# Designing a minibinder against Salinicola acireductone dioxygenase

Target, acireductone dioxygenase from Salinicola: MSFLHVYHEADGDQPLLSTHDAYRIALEMSSIEIYFDRRELTELPVGIDTQQLMVLNNETAIDIQRLSGRQYCDLRGMSPQYPGLELRRELLCTESSNDEETWHLFLRGQAIFYFHLNYRVYVVGCDRGDLISVPAGLPHWLDIGPEPDFLLLALSNTRSPNLIATASDIALRFPRFERLVDNVAA

Starting minibinder: MLTKEEFLEIIDDKEGDLEELFDFLLEEVGIGEVLSDIGSELNSDSKIKISDDKLKKAFAKSIKRFSEEKVKKNLKDLVIAAFELKNQ

Computed backbone of the complex, before any changes:
Amino acid sequence: MSFLHVYHEADGDQPLLSTHDAYRIALEMSSIEIYFDRRELTELPVGIDTQQLMVLNNETAIDIQRLSGRQYCDLRGMSPQYPGLELRRELLCTESSNDEETWHLFLRGQAIFYFHLNYRVYVVGCDRGDLISVPAGLPHWLDIGPEPDFLLLALSNTRSPNLIATASDIALRFPRFERLVDNVAA
Amino acid sequence: MLTKEEFLEIIDDKEGDLEELFDFLLEEVGIGEVLSDIGSELNSDSKIKISDDKLKKAFAKSIKRFSEEKVKKNLKDLVIAAFELKNQ
């Protein structure tokens, strides 16, 4: 389920705004020049390999390349069997900026983007069908959760976007994936 | 040059100072290259450049959050993956 929580940068305990409405999320993110949209995706066959997955999503990838103006599209993800998951999570959970704008379409699973600007932290939970942009130079971080299992199309203008850490440890002061994503056991 | 098994043994036997161990593995095994690969499936040379400083900072956070046993397991997994990359 997609969500947005907006916090003052000094108060990670009490959000200023919270919503699960995709239209409201898109509107709030647009106000800070971040694209957000929830798209309908074709259901994925069980056991499909990565090349077949890209063929299946080819029209969507072309549409997003046109929309975003990005020239490269890559398939990225992590599974619970990935080596060093805890360290990878901490690495991604470090405030950084990209040297170019990137776009992300979630094909499976979920992750949380955090954007730091205007004395606020915008916390955006993305899952299957969510398309989100990350502006060049914008301080942000990503929380993939304790057991990441996601797949996304990543769009960029170069093959090797440069992720540059900021000097800030602000990410330590905001709620992590486990607090924000409800894992209700049946 | 040490073998994969010798590195795994060094990790198991390390007493204290896990940051020193991490620095050693960055230098001698190149585990940083494994961490730079964020699951690219289509473009094998598509990597995100990550400084050693950022890697060390992330590791320092990891050792504060997790048990020594969990941290060592992560390091062993990274060593194994790094040796698999060298065989490609």
């Amino acid at each position: 389920m997609s969500f947005l929580h907006v916090y003052h940068e000094a108060d990670g305990d009490q959000p200023l705004l919270s919503t699960h409405d995709a239209y409201r999320i898109a509107l709030e993110m647009s106000s800070i020049e971040i694209y957000f949209d929830r798209r309908e995706l074709t259901e994925l066959p069980v056991g499909i390999d990565t090349q077949q997955l890209m063929v299946l999503n080819n029209e969507t990838a072309i549409d997003i390349q046109r929309l975003s103006g990005r020239q490269y599209c890559d398939l990225r993800g992590m599974s619970p069997q990935y080596p060093g998951l805890e360290l990878r999570r901490e690495l991604l959970c470090t405030e950084s900026s990209n040297d170019e704008e990137t776009w992300h379409l979630f094909l499976r699973g979920q992750a949380i983007f955090y954007f730091h600007l205007n004395y606020r932290v915008y916390v955006v939970g993305c899952d299957r069908g969510d398309l989100i942009s990350v502006p060049a130079g914008l301080p942000h971080w990503l929380d993939i959760g304790p057991e990441p299992d996601f797949l996304l199309l990543a769009l960029s203008n170069t093959r090797s976007p440069n992720l540059i850490a900021t000097a800030s440890d602000i990410a330590l002061r905001f709620p992590r994936f486990e607090r924000l994503v409800d894992n209700v056991a049946a | 040059m040490l073998t994969k098994e010798e590195f795994l043994e060094i990790i198991d036997d390390k007493e204290g100072d896990l940051e020193e161990l991490f620095d050693f593995l960055l230098e001698e095994v190149g585990i940083g290259e494994v961490l730079s690969d964020i699951g690219s499936e289509l473009n094998s040379d598509s990597k995100i450049k990550i400084s050693d400083d950022k890697l060390k900072k992330a590791f320092a956070k990891s050792i504060k959050r997790f048990s020594e046993e969990k941290v060592k397991k992560n390091l062993k997994d990274l060593v194994i993956a790094a040796f698999e990359l060298k065989n490609q």

All structures and outcomes here come from computation, and none has been measured by experiment.

## The binder's loop near target Asp74 and Arg76

Round 1 pairs S40H with F59Y. Binder Ser40 hydrogen-bonds to target Asp74, and binder Phe59 rests against target Leu87. The variant is predicted to bind less strongly than the incumbent, which is the starting design. It yields no reliable model of the complex, so neither replacement can be singled out.

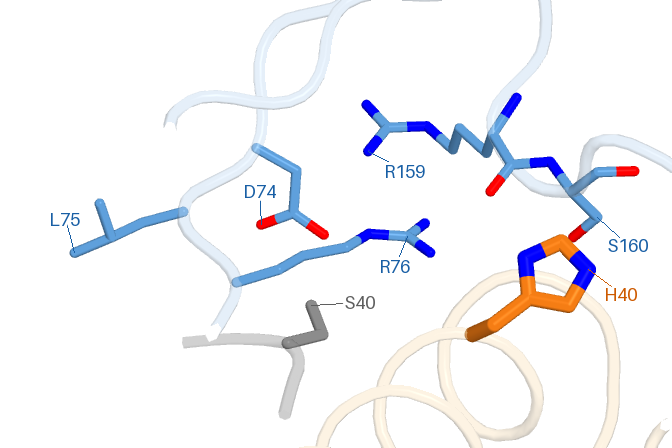
S40H, overlaid on the earlier pose near target Asp74 and Arg76, with the old side chain gray, the new one orange and target residues blue. Each close-up shows one of several predicted models, with close polar atoms joined by dashes; the text follows the consensus of the predictions, so the two can differ.

Round 2 tries S46L, at a loop serine that hydrogen-bonds to target Asp74 and Arg76. The modelled interaction is neither stronger nor weaker, and the incumbent stays. Leucine lies against target Arg76 and Pro161, while nearby loop contacts rearrange. New packing may offset the lost hydrogen bonds.

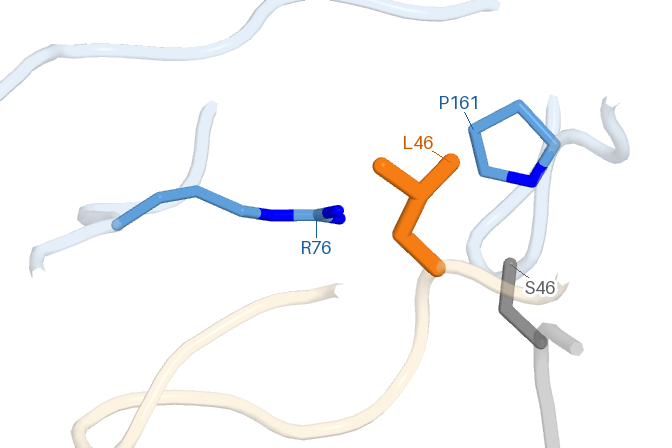
S46L beside target Arg76 and Pro161, with the old binder overlaid on the new pose.

## Around target Gly84 to Glu90

Round 3 combines R65K and N74R. Binder Arg65 forms a salt bridge with target Glu90 and lies against Arg176, despite their like charges. Binder Asn74 touches target Gly84 and hydrogen-bonds to Glu86. Predicted association is strongly disfavored relative to the incumbent. No dependable pose emerges, and the loss could come from either replacement or both.

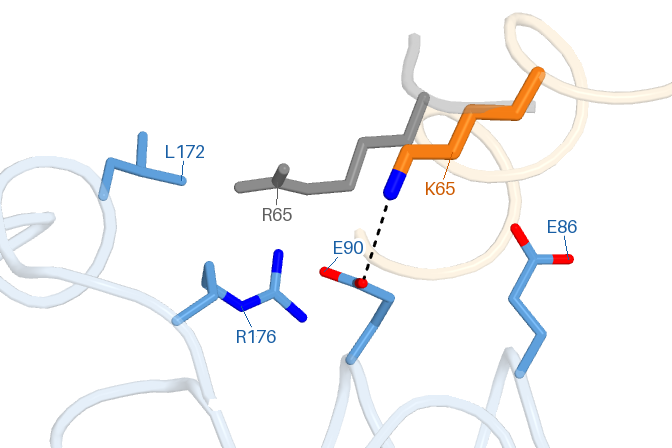
R65K near target Glu86, Glu90 and Arg176.

Round 4 makes L78K, where the binder's leucine sits against target Gly84. This variant is expected to bind much less strongly. Its placement is uncertain, but a charged amine plausibly suits this close approach to the target backbone poorly.

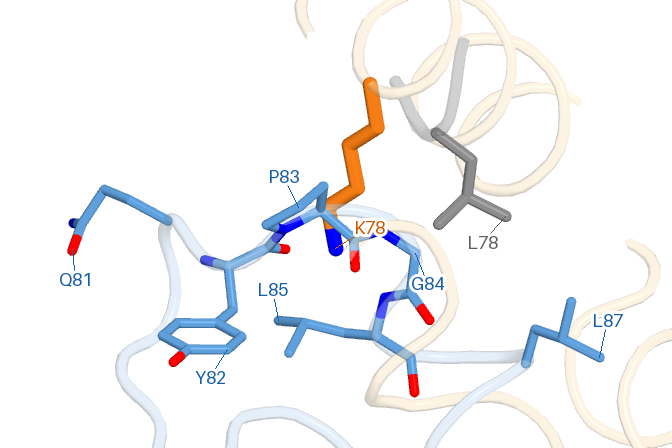
L78K, overlaid on the earlier pose near target Pro83, Gly84 and Leu87.

Round 5 joins L35K, at a contact with target Leu87, to K49R, at a contact with target Asn162. Together they weaken the predicted interaction, leaving no trustworthy pose. Putting a charge against Leu87 is a possible cause, though the two replacements are not separated.

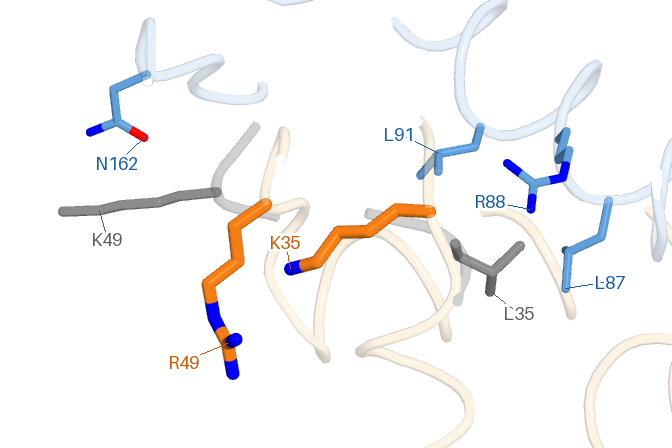
L35K and K49R, overlaid on the earlier pose near target Leu87 and Asn162.

Round 6 tests K70E, reversing the charge of a binder lysine that forms a salt bridge with target Glu86. Computed association is on par with the incumbent, which is retained. The glutamate makes no lasting target contact, suggesting that this salt bridge contributes little.

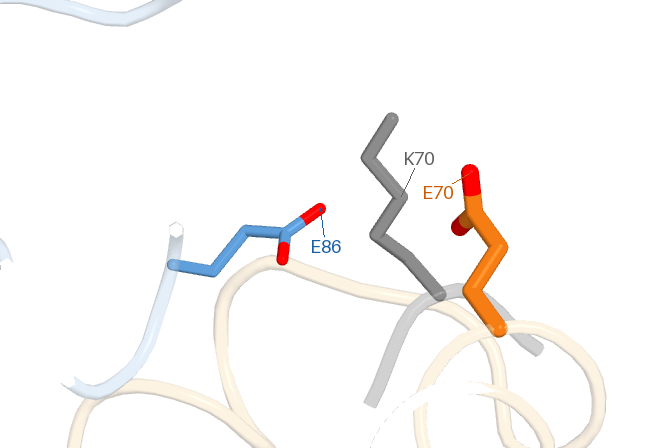
K70E near target Glu86.

Round 7 introduces F22W and G39L. Binder Phe22 meets target Leu87, while Gly39 only grazes target Leu75, Arg76, Gly77 and Tyr82. The variant is predicted to bind less strongly and cannot be placed with confidence. Both replacements add bulk, so crowding at either site is conceivable.

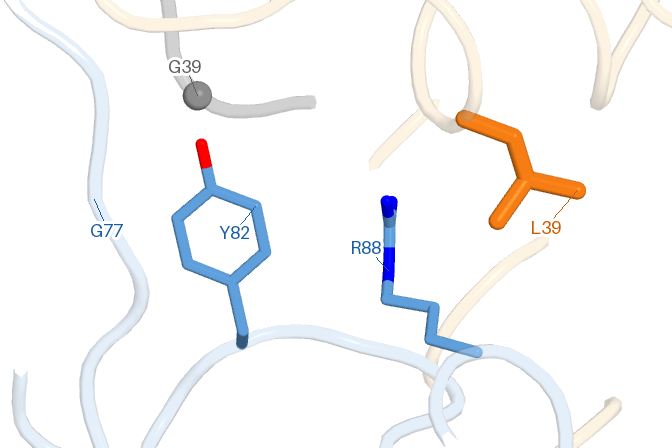
G39L, overlaid on the earlier pose near target Gly77, Tyr82 and Arg88.

Round 8 makes R65A, removing the binder side chain that reaches target Glu90 and Arg176. The modelled interaction becomes much weaker, with no reliable pose. This isolates Arg65 as important, probably through its salt bridge and long contact surface. Whether lysine alone could serve remains open.

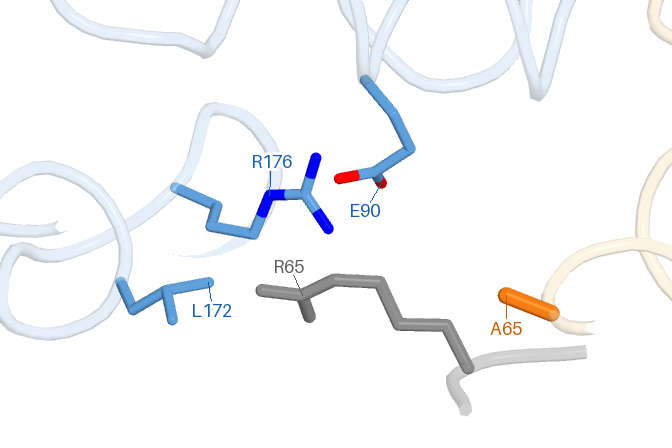
R65A, overlaid on the earlier pose near target Glu90 and Arg176.

## The target strand at Leu75 and the helix at Glu86

Round 9 tries L42F, at a binder loop leucine touching target Met54 and Leu75. Predicted association is favored, and the variant becomes the incumbent. The ring contacts target Thr50, Leu75, Arg76, Gly77 and Leu151, so broader coverage of the strand likely explains the gain.

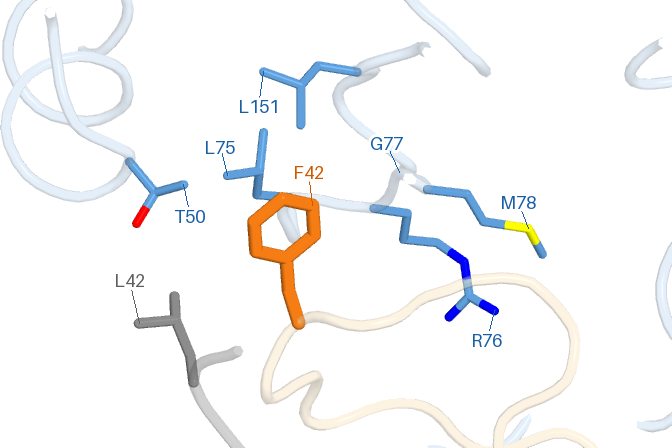
L42F among target Thr50, Leu75, Arg76 and Leu151, with the old binder overlaid on the new pose.

Round 10 makes F66Y, where the binder's ring lies against target Glu86. The variant is expected to bind more strongly and is carried forward. Tyrosine keeps the same contact, so the contacts do not explain the improvement, although a hydroxyl may suit these charged surroundings.

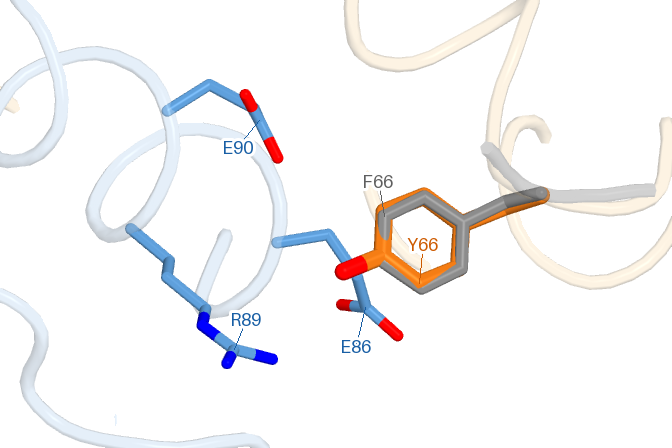
F66Y near target Glu86, Arg89 and Glu90.

Round 11 pairs I38F with the reversion F42L. In the incumbent, binder Ile38 touches target Leu92, and Phe42 touches target Thr50 and Leu75. The pair makes the predicted interaction much stronger and is adopted, with Tyr66 retained.

Phe38 spans target Arg76, Met78 and Leu92 and forms a backbone-to-backbone hydrogen bond with Gly77. Leu42 contacts target Leu75, Arg76 and Leu151, and its backbone hydrogen-bonds to Thr50. Elsewhere, binder Asp37 and Lys49 gain backbone hydrogen bonds to target Arg88 and Pro161, respectively, and Ile48 meets target Leu163. The loop appears to seat better as a whole. Phe38 may fit best beside the smaller leucine, but neither replacement is tested alone in this background.

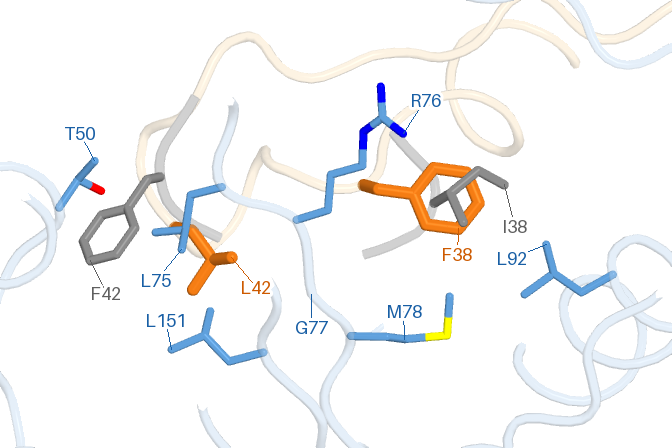
I38F and F42L near target Leu75, Arg76, Met78 and Leu92, with the old binder overlaid on the new pose.

Round 12 tests E41S. Binder Glu41 now hydrogen-bonds to target Ser79 and leans on Tyr82. Computed association is on par with the incumbent, so glutamate stays. Serine merely brushes target Thr50, which suggests the glutamate's contacts are dispensable.

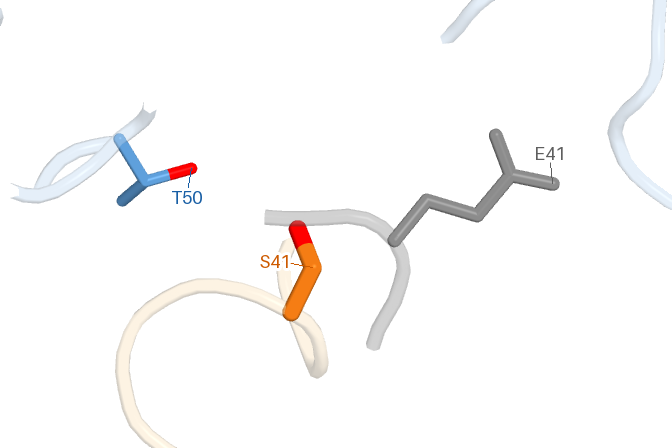
E41S near target Thr50, with the old binder overlaid on the new pose.

## Target Glu86, Glu90 and the turn at Pro83

Round 13 makes Y66Q. In the incumbent, binder Tyr66 lies against target Glu86 and Glu90 and hydrogen-bonds to Glu90. The variant is predicted to bind far less strongly. Glutamine retains only the Glu86 contact, and binder Phe38 loses its contacts with target Gly77 and Met78. The ring may therefore help set the pose of the wider interface.

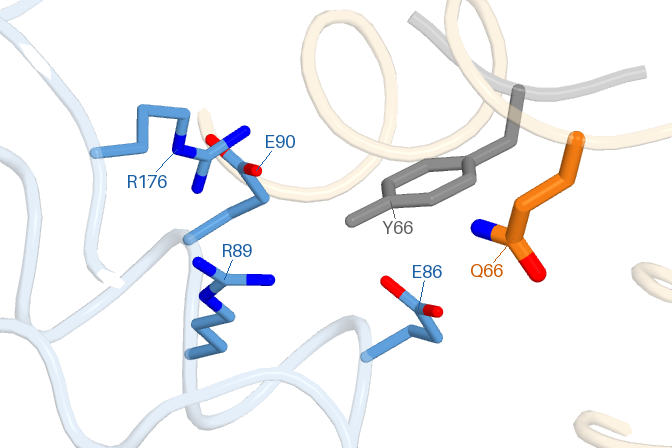
Y66Q near target Glu86 and Glu90.

Round 14 tries N74Q. Besides touching target Gly84, binder Asn74 hydrogen-bonds to Glu86 and to the backbone of Glu86 and Leu87. The replacement makes the modelled interaction much weaker. Glutamine keeps the bonds to the backbone but loses the other bond to Glu86, while binder Tyr66 loses its hold on target Glu90. One extra methylene seems enough to disturb this network.

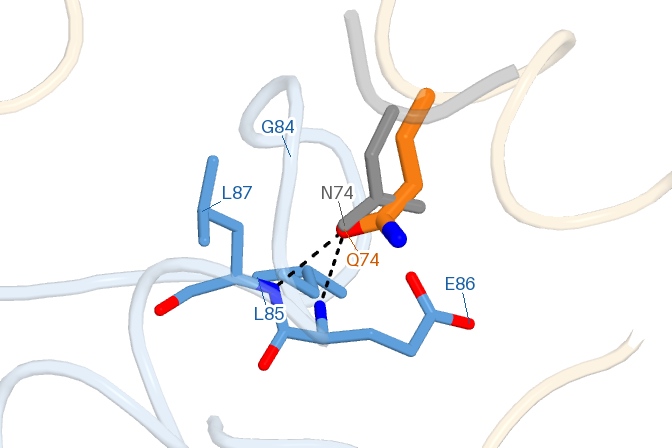
N74Q beside target Gly84, Glu86 and Leu87.

Round 15 tests Y66K, again replacing the binder ring that spans target Glu86 and Glu90. Predicted association is strongly disfavored. Lysine forms a salt bridge with Glu86 but misses Glu90, and binder Arg65, Lys70 and Asn74 each lose a packing contact. Taken with the phenylalanine and glutamine results, this suggests that aromatic shape matters more here than complementary charge.

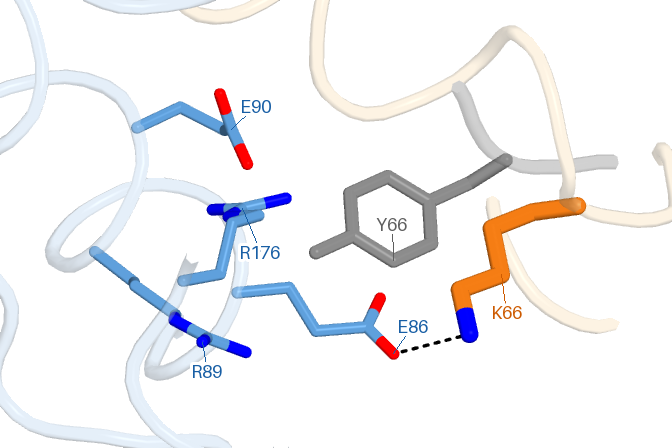
Y66K near target Glu86 and Glu90.

Round 16 makes L78V, at a binder leucine now touching target Pro83 and Gly84. The variant is expected to bind about as strongly as the incumbent, and leucine stays. Valine scarcely reaches either residue, so close packing here appears optional.

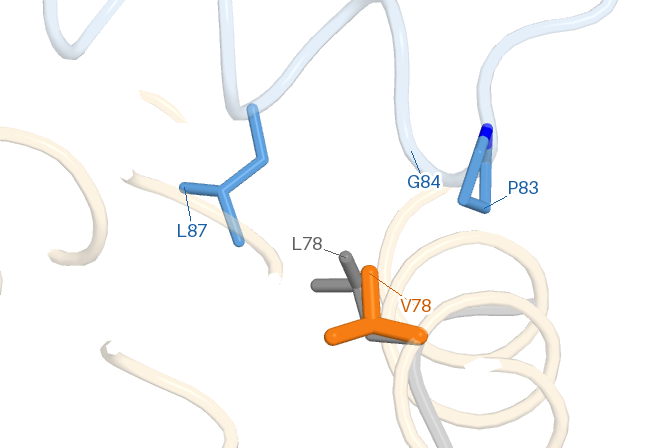
L78V near target Pro83, Gly84 and Leu87.

Round 17 tries L78I at the same contact with target Pro83 and Gly84. The computed interaction is weaker. Isoleucine keeps only the Gly84 contact, but that does not explain the loss, since valine touches less and is tolerated. Isoleucine's particular shape may fit awkwardly.

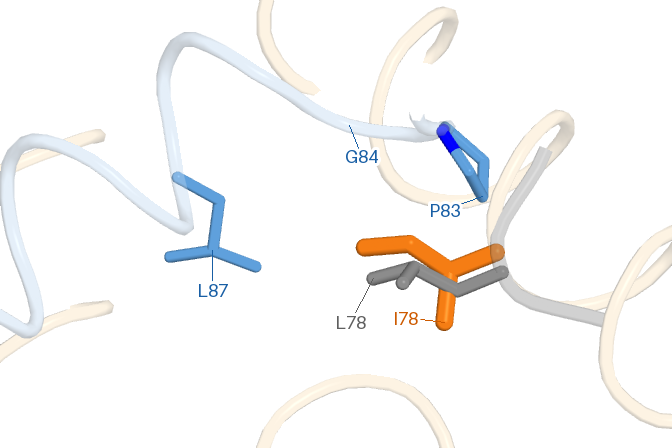
L78I near target Pro83, Gly84 and Leu87.

## What the predictions favor

The best design comes from round 11 and differs from the start by I38F and F66Y. It is predicted to bind far more strongly than the start, with a confidently modelled interface.

Final sequence: MLTKEEFLEIIDDKEGDLEELFDFLLEEVGIGEVLSDFGSELNSDSKIKISDDKLKKAFAKSIKRYSEEKVKKNLKDLVIAAFELKNQ

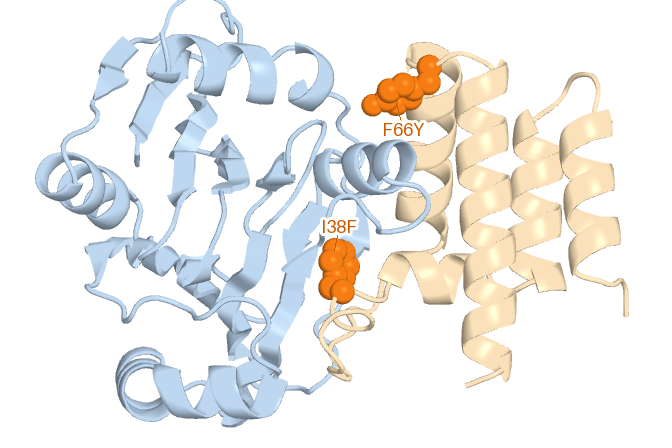
The final complex, with the target pale blue, the binder pale orange and the side chains that differ from the start as orange spheres.

Along target Leu75 to Met78, the predictions favor a binder loop that combines hydrophobic packing with backbone hydrogen bonds, best supplied by Phe38 together with Leu42. Binder Phe22, Leu35 and Phe59 cover target Leu87, while Ile50, Leu55 and Ala58 cover target Leu91. These are best kept nonpolar, although none is tested alone.

Around target Glu86 and Glu90, the favored binder residues are arginine at 65 for reach and a salt bridge, tyrosine at 66 for its ring and hydroxyl, and asparagine at 74 for short-range hydrogen bonds. Position 78 accepts leucine or valine, and positions 41, 46 and 70 each tolerate the replacement tried.

The predictions argue against truncating Arg65, lengthening Asn74, exchanging the ring at 66 for a flexible polar chain even if it adds a salt bridge, and placing lysine or isoleucine at 78.